Target, mitochondrial inner membrane protease subunit 2 from Rhabditida: MLRFAVRLTSGICVAVTAFDMIGHPAVVTGASMTPTLEGSDARWWHRDMVWLTPRRSRLPNVGDIITFVSPREPEKIHIKRVKALEGDIVKPRHRDELMLVPKGCCWMESDNPENAYDSNVYGPVSIGLMKSRATHIIWPPSRWKHL
Starting nanobody, numbered sequentially along the chain shown: QVQLQESGGGLVQAGGSLRLSCAASGSIFSFILMGWYRQAPGKEREFVAGISINGNANYADSVKGRFTISRDNAKNTVYLQMNSLKPEDTAVYYCAVNKNEIVPPPPYGEDNFNYWGQGTQVTVSS

The predicted pose of the binder on its target:
């Protein structure tokens, strides 16, 4: 084997490893983000696959889709959309009272109103619980897009 | 901690029927996905049927039309009605559940279920 071919192969492996460290794929499960993310089929290859990155996951903007540890159940991971940031005023869906989003928290909501186990139920979510930000749907190819 | 109790397996003649049950305990919240997998001797574990919390059911092509999955959310129980059984359906059947909205793809997360039962043997004789 040529020395150049070995070096090129090694460079490709390093690049793949570095790319994985800046993000990783994950499969959406459930219907809470329908129609934005489709995850209702029990077979993983029939569900949307997203690219998740830790970059800026704890500095979210409104509209970002974030994975986070459930405030109510520490072994459960949610994926929801940021609807409000600290200092914003929100009106929880089931209340007539306005609420200020506390410092260090975000207001997280499901895109699917029929599956809304989100901040309307458990309140603001601490940024400390946030794990990653979804950047793209990467599978299936027909649904490829930037989020 | 989630505990899965499977029941309903056994020996049946070809063309017969069985109903598998799996009760999930250890969580007060309903699971997002519940499903059944099977593993025949010398083969890899394969998907049989799954059902989401909203009632959407999906089946492997080999069992479509013969098997019916259902769930009782109040009891955290999933059922598999197996009709027109064939000797090829002989396997250990595993119940599986998931409560996470995002999971790793295979090979890092086998079929994306967090919790698995012990399995129940189904044997279909000719």
């Amino acid at each position: 084997m040529l020395r150049f071919a070995v070096r090129l192969t090694s460079g490709i492996c390093v690049a793949v490893t570095a790319f994985d460290m800046i993000g990783h794929p994950a499969v959406v499960t459930g219907a809470s983000m329908t129609p934005t993310l489709e995850g209702s089929d029990a077979r993983w290859w029939h569900r949307d696959m997203v690219w998740l990155t830790p970059r800026r996951s704890r500095l979210p903007n409104v509209g970002d889709i974030i994975t986070f540890v459930s405030p109510r159940e520490p072994e459960k991971i949610h994926i929801k959309r940021v609807k409000a940031l600290e200092g914003d005023i929100v009106k929880p869906r089931h209340r007539d009272e306005l609420m200020l989003v506390p410092k260090g928290c975000c207001w997280m909501e499901s895109d699917n109103p029929e599956n809304a186990y989100d901040s309307n139920v458990y309140g603001p979510v601490s940024i400390g619980l946030m794990k990653s930000r979804a950047t793209h749907i990467i599978w299936p190819p027909s649904r490829w897009k930037h989020l | 901690q989630v505990q899965l109790q499977e029941s309903g397996g056994g020996l049946v003649q070809a063309g017969g029927s069985l109903r598998l049950s799996c009760a999930a305990s250890g969580s007060i919240f309903s699971f997002i996905l519940m499903g059944w997998y099977r593993q025949a001797p010398g083969k890899e574990r394969e998907f049989v049927a799954g059902i989401s919390i909203n009632g959407n059911a999906n089946y492997a092509d080999s069992v479509k039309g013969r098997f019916t999955i259902s769930r009782d959310n109040a009891k955290n129980t999933v059922y598999l009605q197996m009709n027109s059984l064939k000797p090829e359906d002989t396997a250990v059947y595993y119940c599986a559940v998931n409560k996470n909205e995002i999971v790793p793809p295979p090979p890092y997360g086998e079929d994306n279920f967090n919790y698995w039962g012990q399995g129940t043997q189904v044997t279909v004789s000719s």
All structures and outcomes here are computed, not measured, so experiments could show different binding effects from those predicted.

In simulations of the complex with the target, the I32L + A57T + V103T variant binds about as favorably as the starting design, which is kept. In CDR3, binder V103 pairs backbone to backbone with target V27 and also packs against it; T103 keeps the pairing but loses the packing. In CDR1, L32 only grazes target T29, where I32 packs, and position 57 in CDR2 has no steady contact either way. The retained backbone pairing may explain why so little changes.

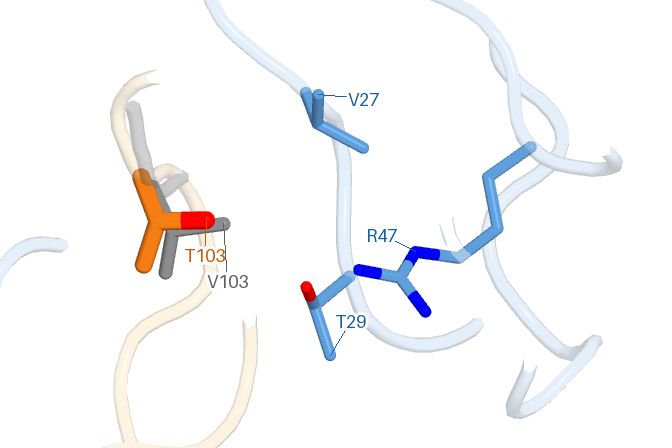
Close-up of V103T, with the old side chain in gray, the new one in orange and target residues V27, T29 and R47 in blue. Each close-up shows one of several predicted models, with close polar atoms joined by dashes; some don't hold up in repeat predictions, and the text doesn't count them.

If E101M + D111S is introduced, the predicted verdict for binding is severe impairment, and the mutations are dropped. Binder E101, in CDR3, forms a salt bridge with target K80, hydrogen bonds to S32, H78 and the backbone of I79, and pairs through its own backbone with T29 and I77. D111 only grazes W44. The variant has no reliable modelled pose, so its new contacts cannot be read. Methionine has no charge to offer K80, a likely part of the loss, though D111S is not separated from it.

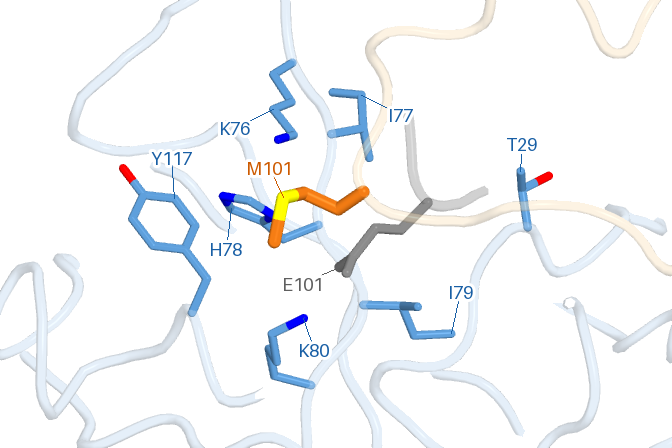
Close-up of E101M, laid onto the earlier design's pose, near target residues T29, K76, I77, H78, I79, K80 and Y117.

What is modelled next is I32L + N54D + V103T, and it is predicted to enhance binding to the target; it becomes the best design so far. L32 now packs on target T29, and T103 again keeps only the backbone pairing with V27. D54, in CDR2, merely grazes A31. Elsewhere, binder N58 gains packing on A42 and R43, and N100 on K76. Two of these mutations also appear in the first variant, so the difference lies in having N54D rather than A57T, but the direct contacts at position 54 do not explain it.

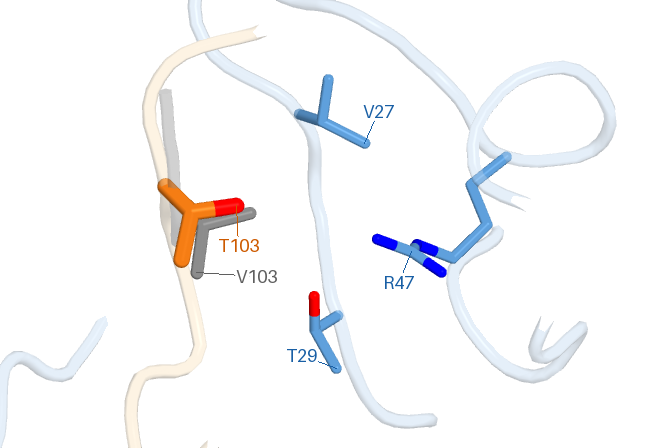
Close-up of V103T in the variant with I32L and N54D, showing target residues V27, T29 and R47.

For N56S + N58D, the predicted call is that the pair enhances binding, and both mutations are carried forward. In CDR2, N56 only grazes target S40 and D41, whereas S56 packs on D41 and hydrogen-bonds to the backbone of A42. N58 gives up its hydrogen bonds to D41 and the A42 backbone; D58 packs on R43 instead. An acid beside arginine is a plausible charge match, although the two mutations are not separated. In CDR1, F29 also gains packing on S70 and H78, and I28 on R72.

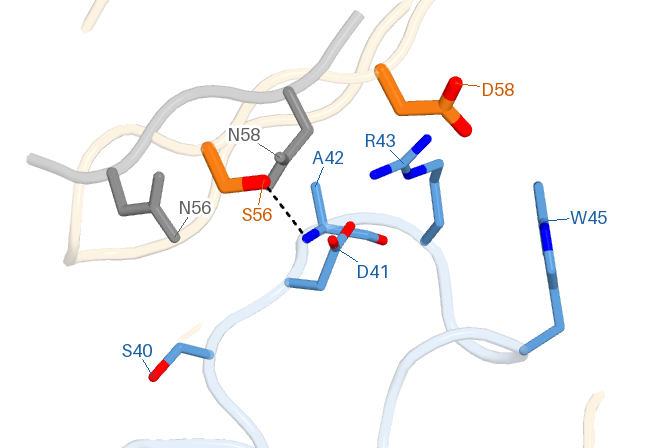
Close-up of N56S and N58D, with target residues S40, D41, A42, R43 and W45.

In simulations of the complex with the target, the N100L + E101Y variant binds far less favorably than the best design so far, which stands. Binder N100 packs on target I77 and hydrogen-bonds to its backbone, next to E101 with its salt bridge to K80. No dependable pose is modelled for the variant. Neither new side chain carries a charge, so the loss of the acid opposite K80 is a likely contributor, but the two effects cannot be divided.

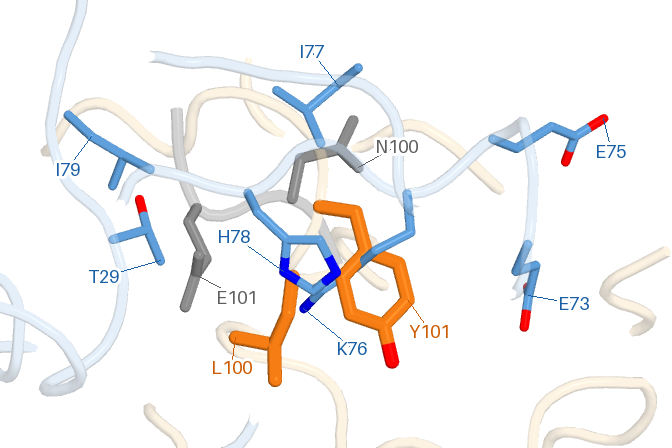
Close-up of N100L and E101Y, laid onto the earlier design's pose, near target residues T29, E73, E75, K76, I77, H78 and I79.

If S52L + P105T is introduced, the predicted verdict for binding is severe impairment, and the best design is unchanged. Binder S52, in CDR2, hydrogen-bonds to the backbone of target S40; L52 packs on S40 and D41 instead. T105, in CDR3, touches A26 and V27 as well as the P25 and M49 that proline already covers. In CDR1, S27 loses its hydrogen bond to E73, and F29 its packing on S70. Leucine cannot replace the serine's hydrogen bond, which may matter more than the added packing.

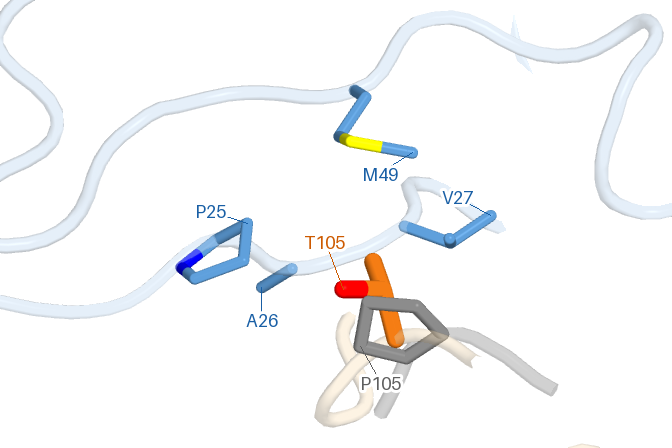
Close-up of P105T, with target residues P25, A26, V27 and M49.

What is modelled here is S27Q + E101M, and it is predicted to impair binding to the target severely; neither mutation is kept. Binder S27 hydrogen-bonds to target E73, while E101 holds its network around S32, I77, H78, I79 and K80. Again the variant has no trustworthy pose. Swapping the acid for neutral methionine probably contributes, as the salt bridge to K80 cannot form, but S27Q may add to the loss.

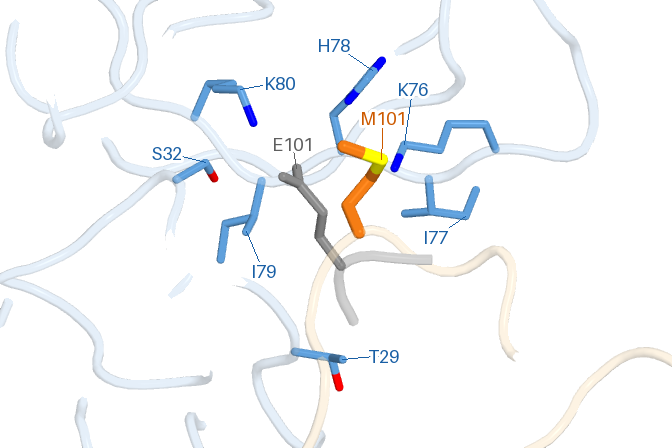
Close-up of E101M in the variant with S27Q, laid onto the earlier design's pose, near target residues T29, S32, K76, I77, H78, I79 and K80.

For Y108W + N112G, the predicted call is that the pair enhances binding, and it becomes the best design so far. Neither W108 nor the tyrosine before it has a steady contact with the target. N112 grazes target V27, W44 and R47, and G112 gives up even that. The one listed gain is elsewhere: binder E101 adds a salt bridge to K76. A second basic partner for this acid could help, but the direct contacts of the two mutations do not explain the result.

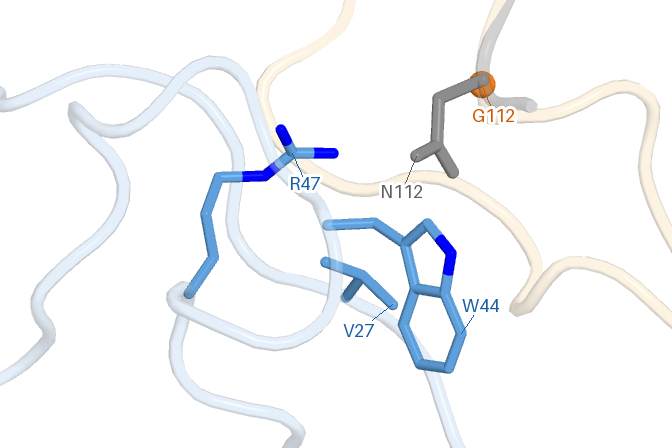
Close-up of N112G, with target residues V27, W44 and R47.

In simulations of the complex with the target, the L32H + T103M variant binds far less favorably than the best design so far and is set aside. Binder L32 packs on target T29 and G30; H32 keeps only G30. M103 retains the backbone pairing with V27 and adds packing on T29. Nearby, S27 and the backbone of I28 both lose hydrogen bonds to E73. Histidine is more polar than leucine and may suit this packing role less well, though T103M is not excluded as a cause.

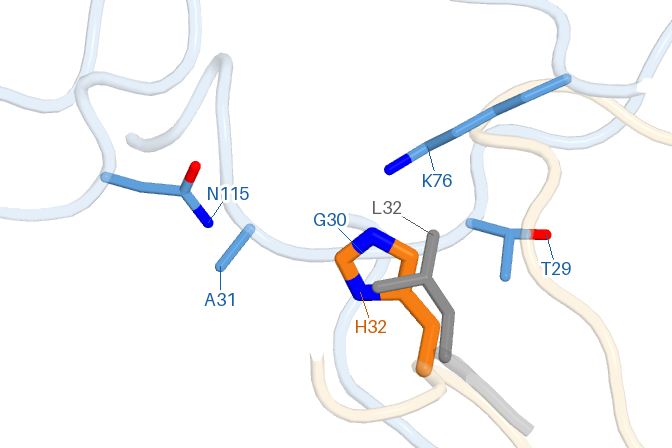
Close-up of L32H, with target residues T29, G30, A31, K76 and N115.

If N100Q + P105V is introduced, the predicted verdict for binding is severe impairment, and the best design stays. Q100 hydrogen-bonds to the backbones of target E75 and I77 and packs on K76, but no longer on I77. V105 keeps the proline's packing on P25 and M49. Binder D58 and D111 even gain salt bridges to R43, while S56 loses its contacts with D41 and A42. The longer glutamine may disturb the fit, but the contacts do not account for so large a drop.

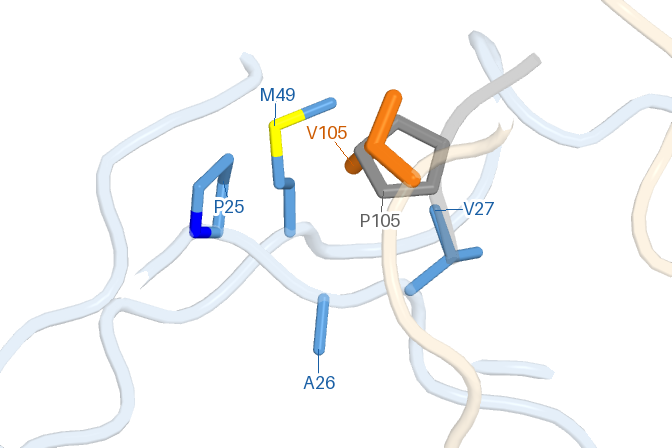
Close-up of P105V, with target residues P25, A26, V27 and M49.

What is modelled in this case is F29S + P106T, and it is predicted to leave binding to the target about unchanged, so the best design is retained. Binder F29 packs on target S70, R72, E73, K76 and H78. S29 packs on only K76 and Y117, but hydrogen-bonds to E73 and K76. T106 grazes W44, where P106 packs. Small, polar serine may trade lost packing for hydrogen bonds with these charged residues, leaving little net change.

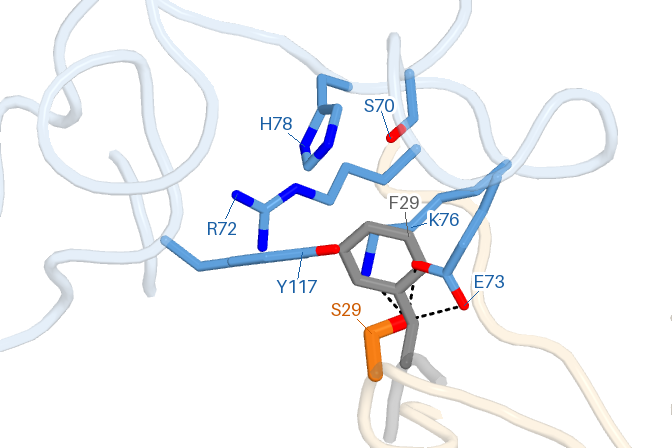
Close-up of F29S, with target residues S70, R72, E73, K76, H78 and Y117.

For D58N + K99N, the predicted call is a large reduction in binding, and both mutations are rejected. N58 returns to hydrogen bonds with target D41 and the A42 backbone, giving up its packing on R43. Binder K99, in CDR3, forms a salt bridge with E73, packs on E75 and K76, and makes a backbone hydrogen bond to K76; N99 keeps only packing on K76. Neutral asparagine cannot replace lysine's charge opposite E73, a probable part of the loss, but D58N is changed at the same time.

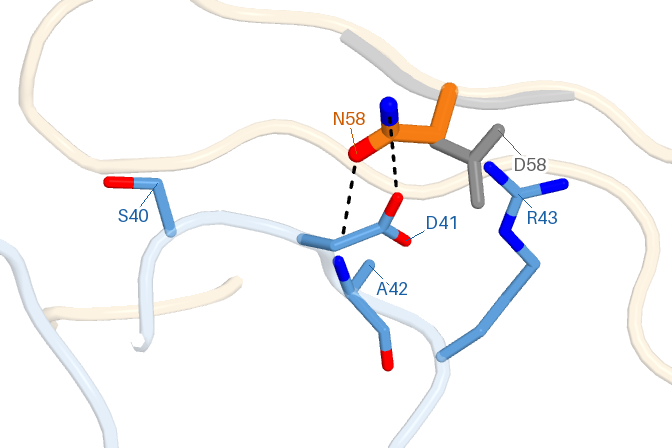
Close-up of D58N, with the old binder laid onto the new pose, near target residues S40, D41, A42 and R43.

In simulations of the complex with the target, the F29L + P105R variant binds far less favorably than the best design so far, which remains in place. L29 packs on target K76 and Y117 but leaves S70, R72, E73 and H78. R105 only grazes P25 and A26 and loses M49. The salt bridge between binder K99 and E73 also disappears. A charged arginine is a poor match for nonpolar P25 and M49, which may contribute alongside the loss of the phenylalanine's broad packing.

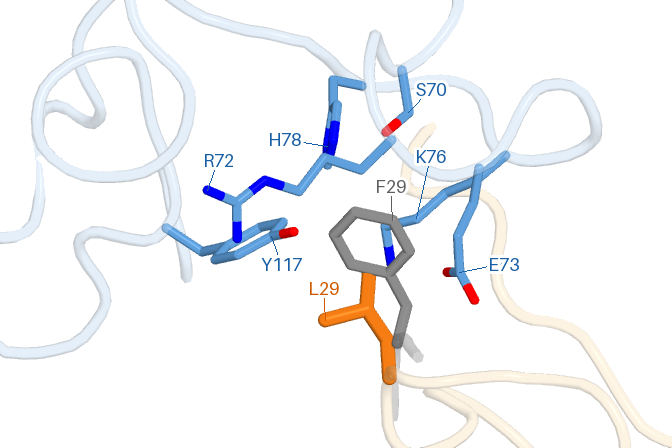
Close-up of F29L in the variant with P105R, showing target residues S70, R72, E73, K76, H78 and Y117.

If F29L + D54W + N100S is introduced, the predicted verdict for binding is severe impairment, and nothing is carried forward. L29 again packs only on target K76 and Y117. W54 packs on G30, A31 and S40 but loses the hydrogen bond that D54 makes to S40. S100 preserves the contacts of N100 with I77. Binder E101 loses its salt bridge to K76. The smaller, non-aromatic leucine may cover this patch less well, but three mutations share the result.

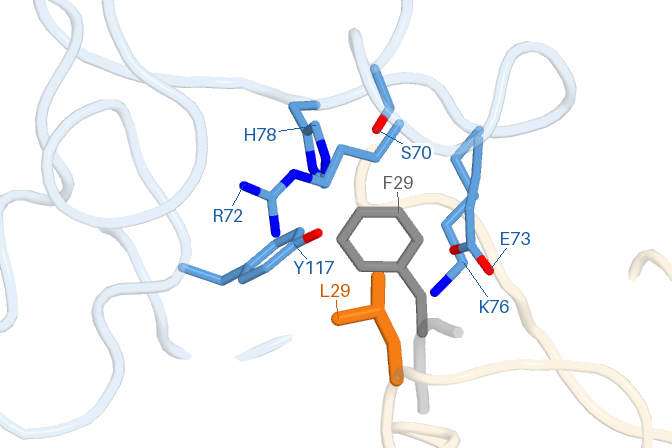
Close-up of F29L in the variant with D54W and N100S, showing target residues S70, R72, E73, K76, H78 and Y117.

What is modelled now is D58N + K99N + P106G, and it is predicted to impair binding to the target severely; the best design is unchanged. N99 once more keeps only its packing on target K76, without the salt bridge to E73. N58 hydrogen-bonds to D41 and still packs on R43, while G106 only grazes W44. Loss of the lysine's charge is again a reasonable partial explanation, since E73 is left without that partner, but no single mutation is isolated.

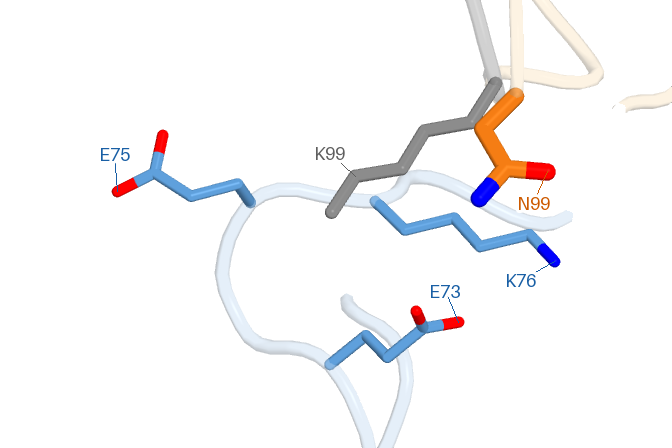
Close-up of K99N, with target residues E73, E75 and K76.

For S52I + N100R + E101N, the predicted call is a large reduction in binding, and the variant is discarded. The mutations replace S52, with its hydrogen bond to the backbone of target S40; N100, which contacts I77; and E101, now bridged to both K76 and K80. The variant yields no reliable pose. Asparagine is polar but uncharged, so it cannot form those two salt bridges, a likely contributor among three simultaneous changes.

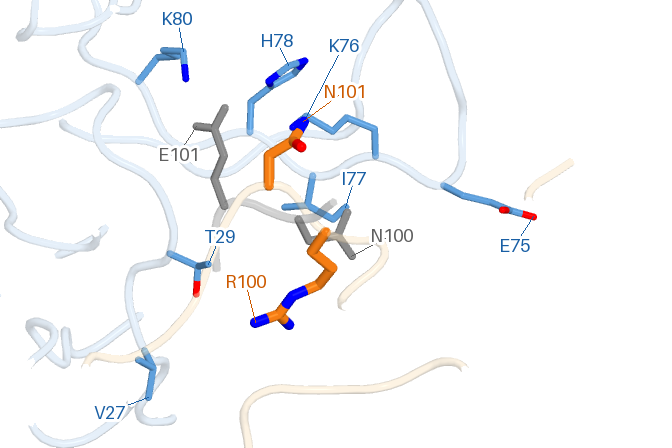
Close-up of N100R and E101N, laid onto the earlier design's pose, near target residues V27, T29, E75, K76, I77, H78 and K80.

In simulations of the complex with the target, the D54V + A57Y variant binds about as favorably as the best design so far, which is kept. V54 packs on target S40 but loses the aspartate's hydrogen bond to it. Y57, like A57, only grazes A42. Binder D111 gains a salt bridge to R47, while E101 loses its hydrogen bond to H78. These gains and losses may roughly cancel.

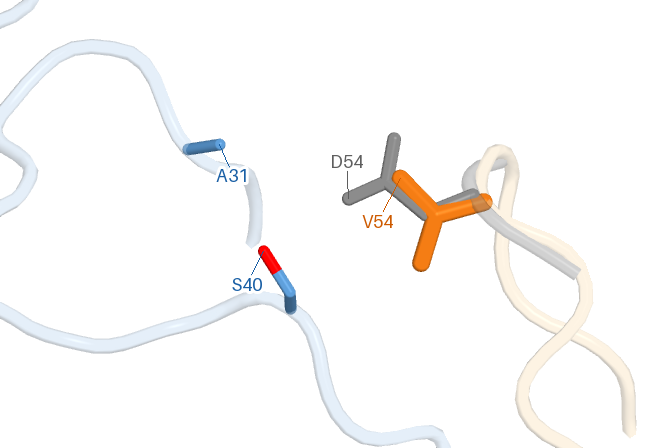
Close-up of D54V, with target residues A31 and S40.

If S27N + E101L is introduced, the predicted verdict for binding is severe impairment, and the best design again stands. S27 hydrogen-bonds to target E73, and E101 bridges K76 and K80. The variant has no dependable pose, so its contacts stay unknown. Leucine offers these two lysines no charge, which probably contributes, though S27N is not tested apart from it.

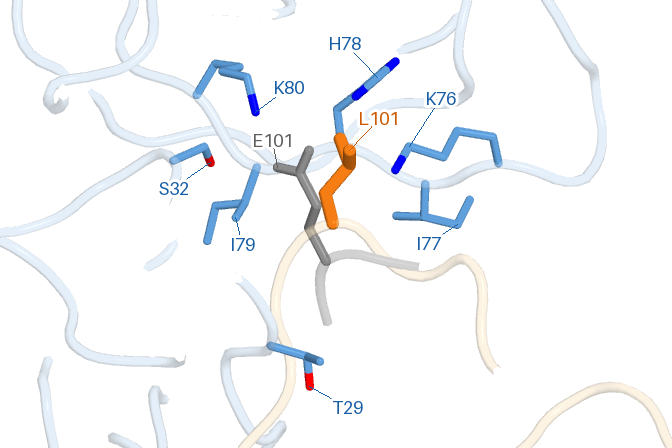
Close-up of E101L, laid onto the earlier design's pose, near target residues T29, S32, K76, I77, H78, I79 and K80.

The overall best is the design reached with Y108W + N112G, which also carries I32L, N54D, N56S, N58D and V103T; it is predicted to bind far better than the starting design: QVQLQESGGGLVQAGGSLRLSCAASGSIFSFLLMGWYRQAPGKEREFVAGISIDGSADYADSVKGRFTISRDNAKNTVYLQMNSLKPEDTAVYYCAVNKNEITPPPPWGEDGFNYWGQGTQVTVSS

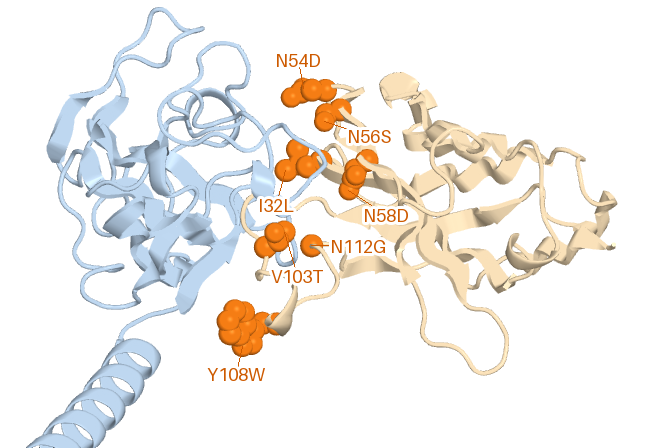
The whole final complex, with the target in pale blue, the binder in pale orange and the side chains that differ from the start as orange spheres.

The predictions favor a binder whose CDR3 matches the target's charges. Position 101 carries the most contacts and wants an acid facing K76 and K80: methionine, tyrosine, asparagine and leucine all appear only in much weaker variants, though always with other mutations. Position 99 wants a base near E73 and E75; asparagine there fares badly twice, each time alongside D58N. Asparagine at 100 and proline at 105 are best kept, since every variant replacing either is much weaker, but neither is tested alone. Threonine at 103 is well accepted while its backbone pairs with V27.

In CDR2, the favored set is a small polar serine at 52 and 56, near S40, D41 and A42, and an acid at 58 beside R43. Position 54 is more tolerant, as aspartate and valine score alike in their settings. In CDR1, leucine suits 32, and phenylalanine at 29 covers a broad patch; serine there is tolerated in one pairing, while leucine appears only in much weaker variants. The main things to avoid are losing the charges at 99 and 101 and putting bulky nonpolar side chains at 52. Extra contacts alone are a poor guide, since several variants gain them and are still predicted to bind far less well.